The target is an isochorismatase-like domain-containing protein from Mycobacteriales.

Target sequence: MTEYIYDPCGVVEVEALPMAPRVSSLLGLRLGVLSNTKWNAAKLLRATVRELADQGHTFASVTYYDKHHFSSDANAELISQIAAENDVGLTAIGDCGSCCSACVNDAVRLEEAGLPTVVIVTTEFEQEARLQRESRGMAGLEPAVATHPISSLTLEQLDGRAAEIAPQALRIWC

Starting binder sequence: GSMKEIMIEQVRYLLENSNLSEELKEELYENFKETIEDMDENGQLEDEEIPEEYMEYAREVIRNA

In silico complex, binder last:
């Protein structure tokens, strides 16, 4: 039985894609962290993991991955690897048009692969993130939203952004 | 000139001498320039390590694009 709606006039409605199951607890889980390699993305991600740990949310493991370029989608092999090696995902950063589009797509691909994933975008790209997840059939994949900017911040200022992100990440995973 | 101006001219030079499409060159130039300008306003370009780290980052981005 097909779940797609076909329109013979050439307009096709996008069928909703299933999100990965949420988790009931982070205890004992493996976290996969994907940086899109934009400036400060990895630093923000590490600050977010530290903030979660400071709040008592530690993982059995934390593994860091890099995309080759922030304007491109992650390749299928990388997506499959992250989803196979981990129980939850965290990815950043959607703080420009092309990088936000690619970053949201990466989160959608991870969710399709069974990995409940938090994607971090900024306040300036919240609407872009919405359009992107809707167009890909995963309207329910809410991002974690951090105050813009990210790229010009010092390490200390990134800690402030991590404090914004951590409670949202918990809500999104669980 | 200023460190900001030096860095912006260097990223322009790197992009002009790359074999990337003109669309991608323009996208990366605007991204690099905006970031450098914002770093300058935030006082980061006076740190000895930040300009060197950012230029190495920019070269890597262009190489991998």
């Amino acid at each position: 039985m097909t779940e797609y709606i076909y329109d013979p006039c050439g307009v096709v409605e996008v069928e909703a894609l299933p999100m990965a199951p949420r988790v009931s607890s982070l205890l004992g889980l493996r976290l996969g962290v994907l940086s899109n390699t934009k400036w400060n993305a990895a630093k923000l991600l590490r600050a977010t993991v530290r903030e979660l740990a400071d709040q008592g949310h530690t993982f059995a493991s934390v593994t860091y991955y890099d995309k080759h370029h922030f304007s491109s989608d992650a390749n299928a092999e990388l997506i499959s690897q992250i989803a196979a090696e981990n129980d939850v995902g965290l990815t950043a950063i959607g703080d420009c048009g092309s990088c936000c589009s690619a970053c949201v797509n990466d989160a959608v691909r991870l969710e399709e692969a069974g990995l409940p994933t938090v994607v971090i975008v900024t306040t300036e790209f919240e609407q872009e993130a919405r359009l992107q997840r809707e167009s890909r059939g995963m309207a329910g994949l809410e991002p974690a939203v951090a105050t813009h900017p990210i790229s010009s911040l010092t390490l200390e200022q990134l800690d402030g952004r991590a404090a914004e992100i951590a409670p949202q990440a918990l809500r999104i995973w669980c | 000139g200023s460190m900001k101006e030096i860095m912006i001219e260097q990223v322009r030079y790197l992009l002009e001498n790359s074999n990337l499409s003109e669309e991608l060159k323009e996208e990366l130039y605007e991204n690099f320039k905006e970031t450098i300008e914002d770093m300058d306003e935030n006082g980061q370009l006076e740190d000895e390590e930040i300009p060197e780290e950012y230029m190495e980052y920019a070269r890597e981005v262009i190489r991998n694009a």

All structures and outcomes here are computed rather than measured, and real binding may differ.

The prediction for M39→Q, in the binder's second helix, places it below the starting design. Methionine rests against the target's W39, whereas glutamine only grazes W39 and S152. New contacts elsewhere, including a salt bridge from binder E53 to target K43, do not make up the difference. A polar amide is probably a poorer neighbour for the tryptophan ring than a hydrophobic side chain. M39 stays.

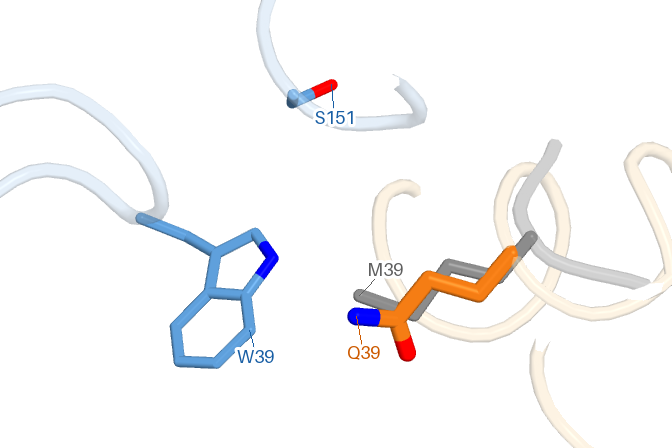
M39→Q beside target W39 and S151, with the old side chain in gray, the new one in orange and the target's residues in blue. Here and below, any dashes link polar atoms that lie close in one sampled model; only those that persist from model to model count as bonds in the text.

E53→F, in the third helix, versus the starting design: a large advantage to the starting design in predicted binding. The glutamate makes only glancing contact with target W39 and K43, yet with phenylalanine the binder has no reliable placement. The bulky ring may fit poorly here, and it cannot offer the lysine a negative charge. E53 is kept.

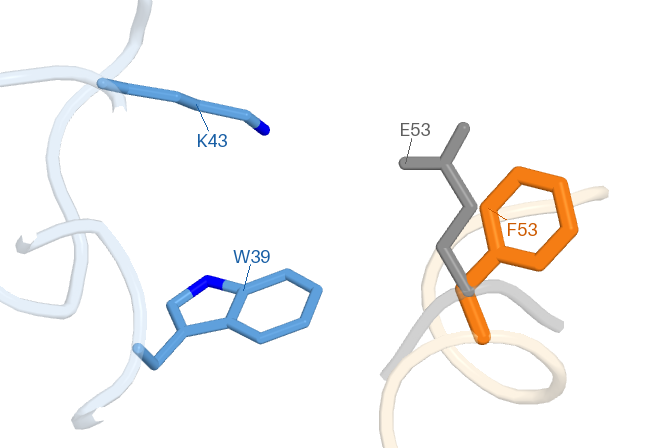
E53→F with target W39 and K43.

The Y57→K mutant is set against the starting design, and its predicted binding is far inferior. This third-helix tyrosine hydrogen-bonds to the backbone of target T37 and W39 while lying against K38 and W39. With lysine, no dependable binding arrangement emerges. The loop seems to need an aromatic partner, and an added positive charge near the target's K38 may also hurt. Y57 remains.

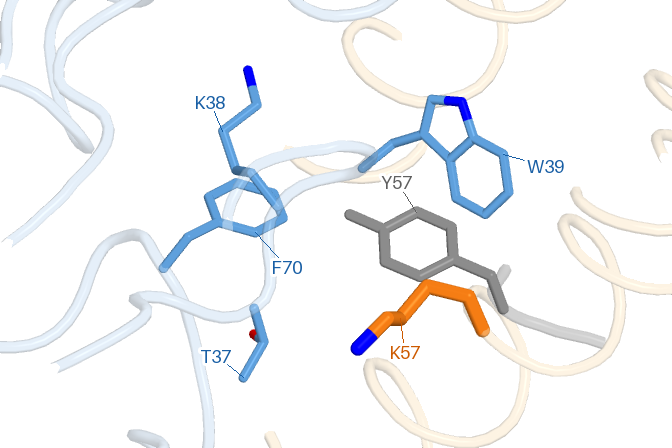
Y57→K with target T37, K38, W39 and F70.

The binder with Y54→F is a stronger predicted hit than the starting design. Both rings sit against target W39 from the third helix, and they differ only by a hydroxyl. Around them, binder T35 now meets W39, L24 meets target H69, and E53 forms a salt bridge with target K43. Removing the hydroxyl may let the helices settle more closely around the tryptophan. This becomes the best design so far.

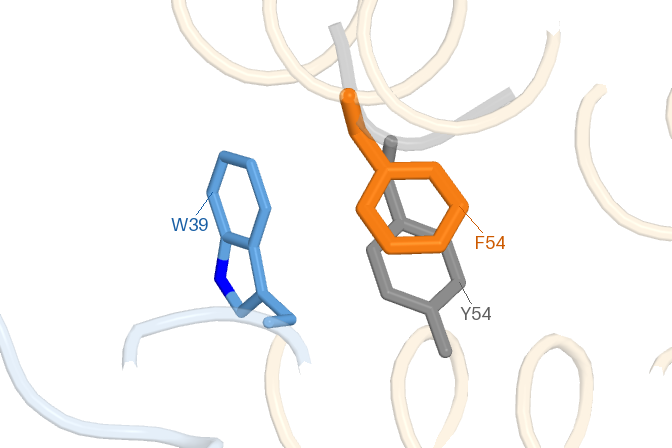
Y54→F with target W39.

So, L28→F versus the best design so far: they are expected to bind about the same. Leucine, in the second helix, contacts target F70, and phenylalanine reaches H69 as well. The wider contact brings no clear gain, suggesting that leucine already supplies enough hydrophobic surface. L28 is retained.

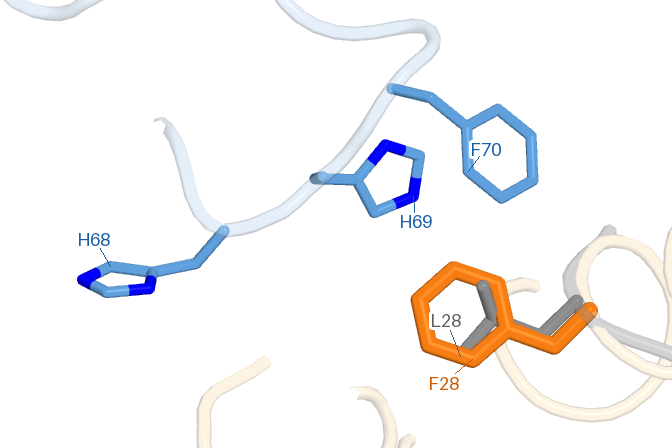
L28→F with target H68, H69 and F70.

The E27→F/F54→I mutant shows far poorer predicted binding than the best design so far. Before the change, E27 in the second helix hydrogen-bonds to target S71, and F54 lies against target W39. Afterwards, the binder's position is uncertain. One substitution removes a polar partner and the other trades a flat ring for a branched aliphatic group, but this mutant cannot separate their effects. Neither is kept.

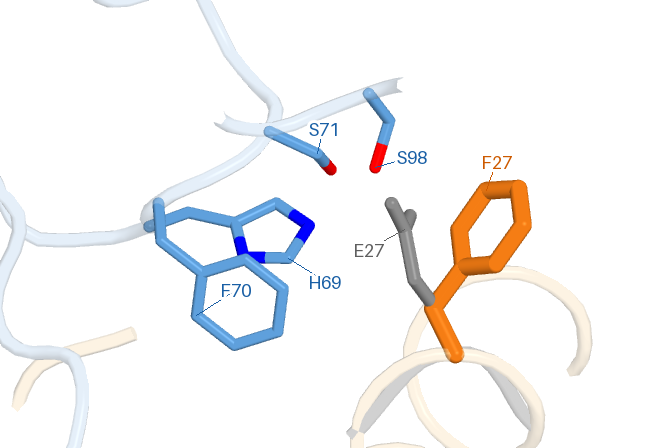
E27→F with target H69, F70, S71 and S98, the mutant laid onto the earlier design's pose.

The prediction for N42→R/E53→D puts it far below the best design so far. N42, in the second helix, had hydrogen-bonded to target Q157 and the S152 backbone, while E53 touched target W39 and paired with K43. The mutant yields no trustworthy complex. Arginine may crowd the S152 loop, or the shorter aspartate may fall short of the lysine, and either could be responsible. Both are dropped.

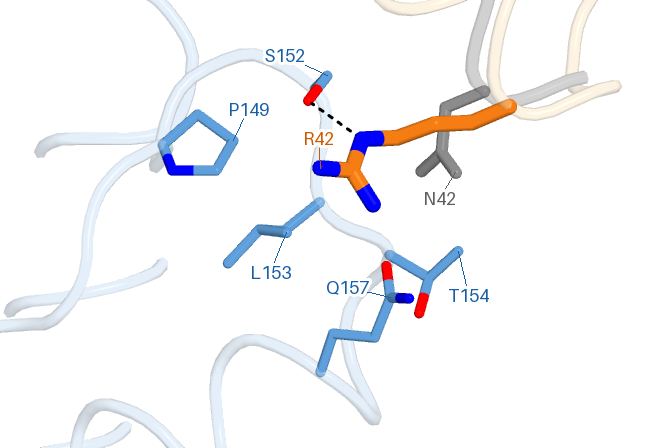
N42→R with target P149, S152, L153, T154 and Q157.

Q44→R versus the best design so far: advantage to the mutant in predicted binding. From the loop between the binder's second and third helices, glutamine hydrogen-bonds to the target's S152 backbone and touches T154. Arginine keeps both interactions and also lies along S152. Binder D38 gains hydrogen bonds to the S152 side chain and backbone, while N42 loses its bonds to S152 and Q157. A long side chain rich in hydrogen-bond donors plausibly suits the exposed backbone carbonyls of this target loop. R44 joins F54 in the best design so far.

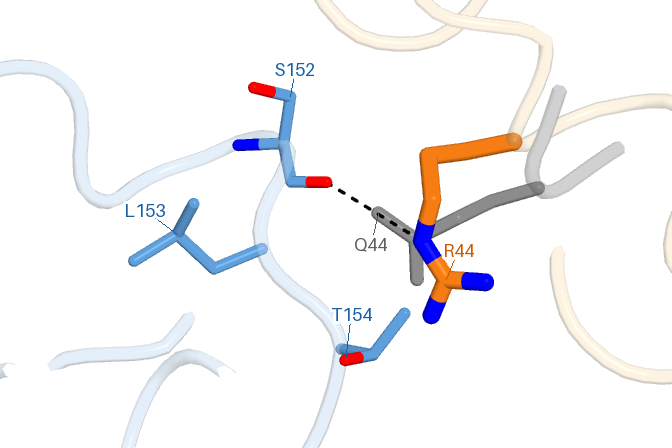
Q44→R with target S152, L153 and T154.

The F54→L mutant is compared with the best design so far, and its modelled binding is far inferior. Leucine still touches target W39, but binder E53 loses both its contact with W39 and its salt bridge to K43. New hydrogen bonds from binder N42 to target S152 and from R44 to the L153 backbone do not compensate. Hydrophobicity alone appears insufficient at position 54, where the ring may also hold the third helix in register. F54 stays.

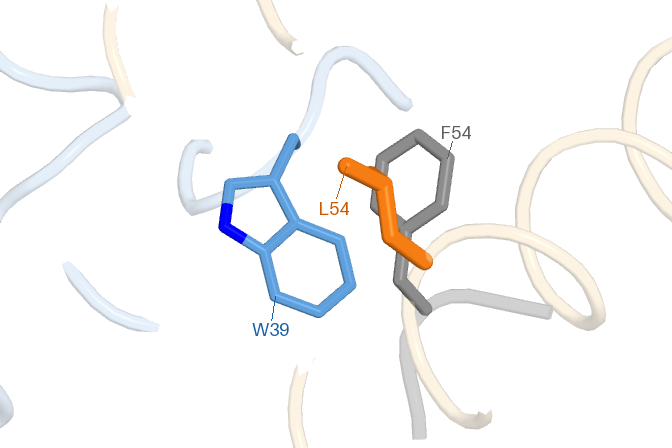
F54→L with target W39.

The binder with M39→L/N42→A is a stronger predicted hit than the best design so far. In the second helix, methionine had rested on target W39 and asparagine on S152. Leucine only brushes W39, S151 and S152, and alanine scarcely reaches S152. Binder R44 gives up its close fit along S152 but adds a hydrogen bond to the L153 backbone, and D38 loses its bonds to S152. These contacts do not readily explain the gain. Leucine and alanine both favor helices, which may help, but neither can be credited alone. Both are carried forward with F54 and R44.

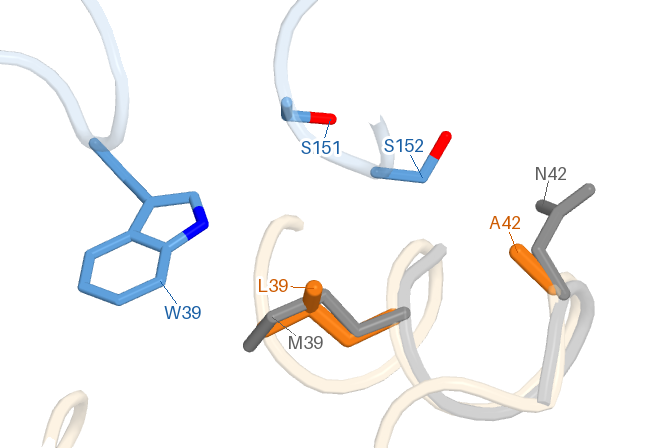
M39→L/N42→A with target W39, S151 and S152.

So, Y57→W versus the best design so far: their predicted binding is about equal. Tryptophan preserves the hydrogen bond to the target's T37 backbone and the contacts with K38 and W39. It extends to F70 but gives up the bond to the W39 backbone, and binder N64 loses contact with target H68. Unlike lysine, a second aromatic residue able to donate a hydrogen bond seems to serve well enough. Y57 is kept.

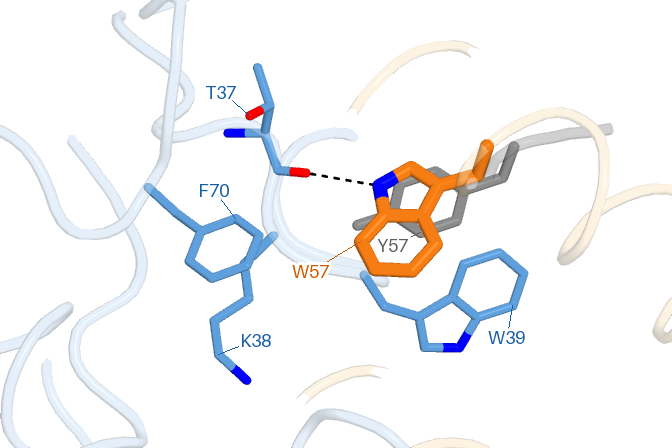
Y57→W with target T37, K38, W39 and F70.

The A65→L mutant shows essentially unchanged predicted binding. Alanine, at the binder's C-terminus, is only just within reach of target H68 and H69, and leucine makes fuller contact with both. Extra contact at a potentially mobile chain end may be worth little. The best design so far keeps A65.

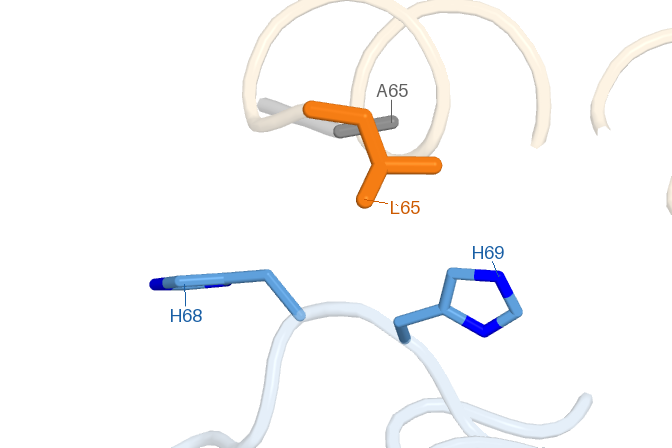
A65→L with target H68 and H69.

The prediction for N64→R places it level with the best design so far. Asparagine, at the end of the third helix, leans on target H68. With arginine, the contact becomes a hydrogen bond from the binder's backbone to H68. That bond does not use the new side chain, which may be why the added length and charge bring no benefit. N64 remains.

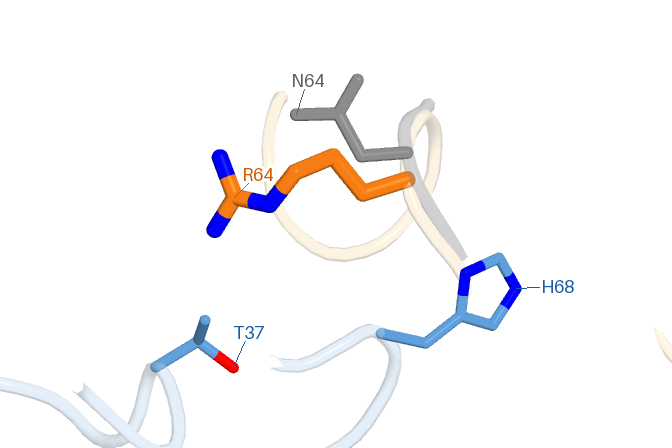
N64→R with target T37 and H68.

D38→E versus the best design so far: a tie in predicted binding. In this design, the second-helix aspartate hydrogen-bonds to target S151, and glutamate does the same. The serine apparently accepts a carboxylate at either length. D38 is retained.

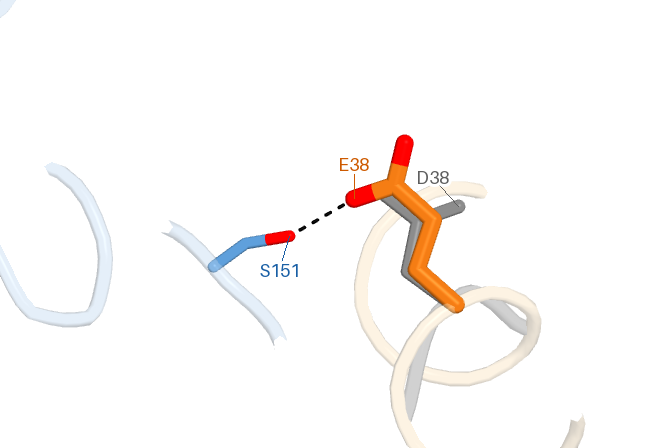
D38→E with target S151.

The R44→H mutant is set against the best design so far, and its expected binding is inferior. Arginine hydrogen-bonds to the backbone of both target S152 and L153. Histidine keeps the S152 bond and the contact with T154 but loses L153. Separately, binder N64 exchanges its close contact with target H68 for a hydrogen bond through its own backbone. Like glutamine, histidine is shorter than arginine and has fewer donors, so it probably engages less of the loop. R44 stays.

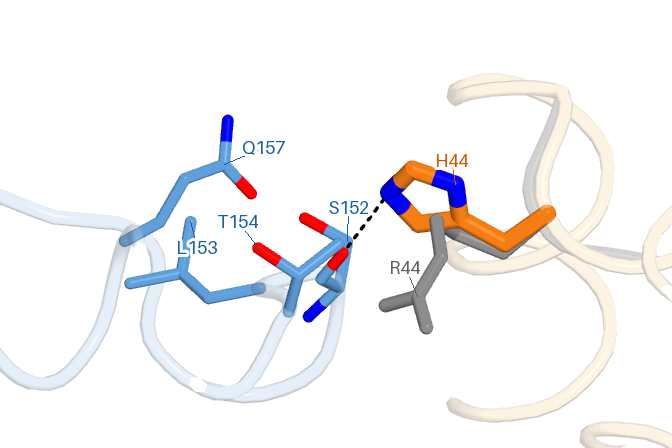
R44→H with target S152, L153, T154 and Q157.

The binder with F54→D is a far weaker predicted hit than the best design so far. Phenylalanine's contact with target W39 gives way to a complex with no well-defined arrangement. A small, charged side chain cannot replace the ring's nonpolar face, and would be costly to bury beside tryptophan. Even with the target's K43 nearby, this position does not appear to suit an acid. F54 is kept.

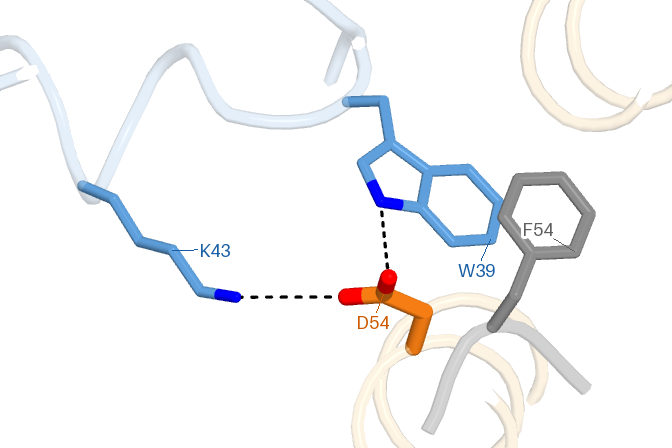
F54→D with target W39 and K43.

So, E27→F/N64→R versus the best design so far: they are predicted to bind about equally. Phenylalanine exchanges the glutamate's hydrogen bond to target S71 for contact with F70, S71 and S98. R64 replaces asparagine's contact with target H68 by hydrogen bonds to the backbone of D66 and K67, plus one from its own backbone to H68. Since N64→R alone is also neutral, F27 appears tolerated. That points toward F54→I as the likelier problem in the earlier double mutant, although the backgrounds differ. Neither substitution is adopted.

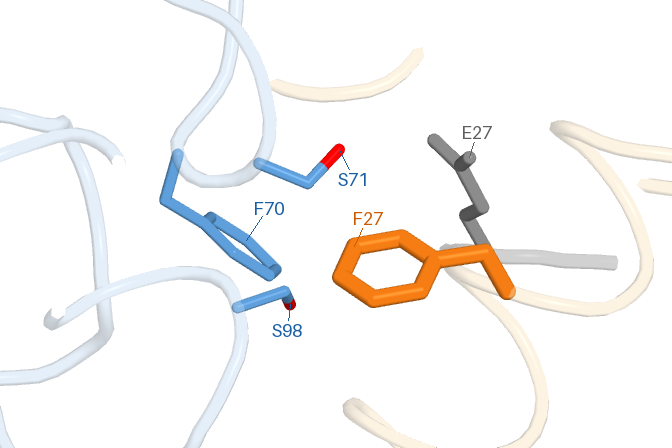
E27→F with target F70, S71 and S98.

The best design overall carries M39→L/N42→A/Q44→R/Y54→F. It has a confidently modelled interface and is predicted to bind far better than the starting design.

Final binder sequence: GSMKEIMIEQVRYLLENSNLSEELKEELYENFKETIEDLDEAGRLEDEEIPEEFMEYAREVIRNA

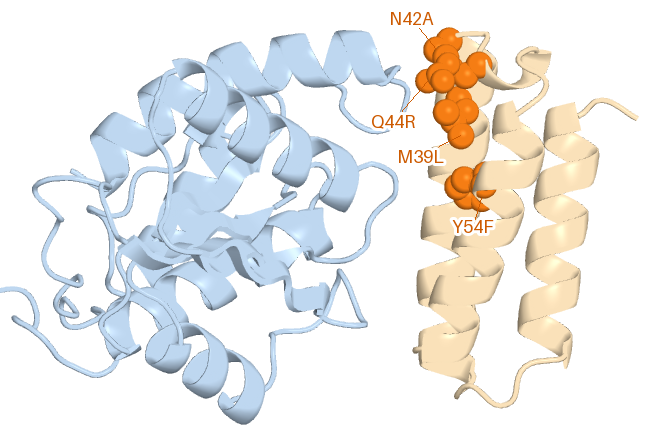
The whole final complex, with the target in pale blue, the binder in pale orange and the side chains that differ from the start as orange spheres.

The predictions favor a binder that surrounds the target's W39, here using T35, E53, F54 and Y57. Position 54 does best with phenylalanine: tyrosine is less favorable, and leucine or aspartate is far worse. Position 57 calls for an aromatic side chain that can hydrogen-bond to the target's backbone at T37, with tyrosine or tryptophan suitable and lysine to be avoided. Position 53 is best left as glutamate, which can pair with target K43, rather than given a bulky ring.

At the target's S151–T154 loop, the predictions prefer arginine at binder position 44 to glutamine or histidine, and accept either acid at 38. Leucine at 39 and alanine at 42 are favored as a pair, whereas glutamine at 39 is unfavorable. Along the target's H68–S71 loop, binder L24, E27, L28, N31 and N64 complete the interface. Larger side chains tried at 27, 28, 64 and 65 can add contacts there, but bring no clear gain in predicted binding.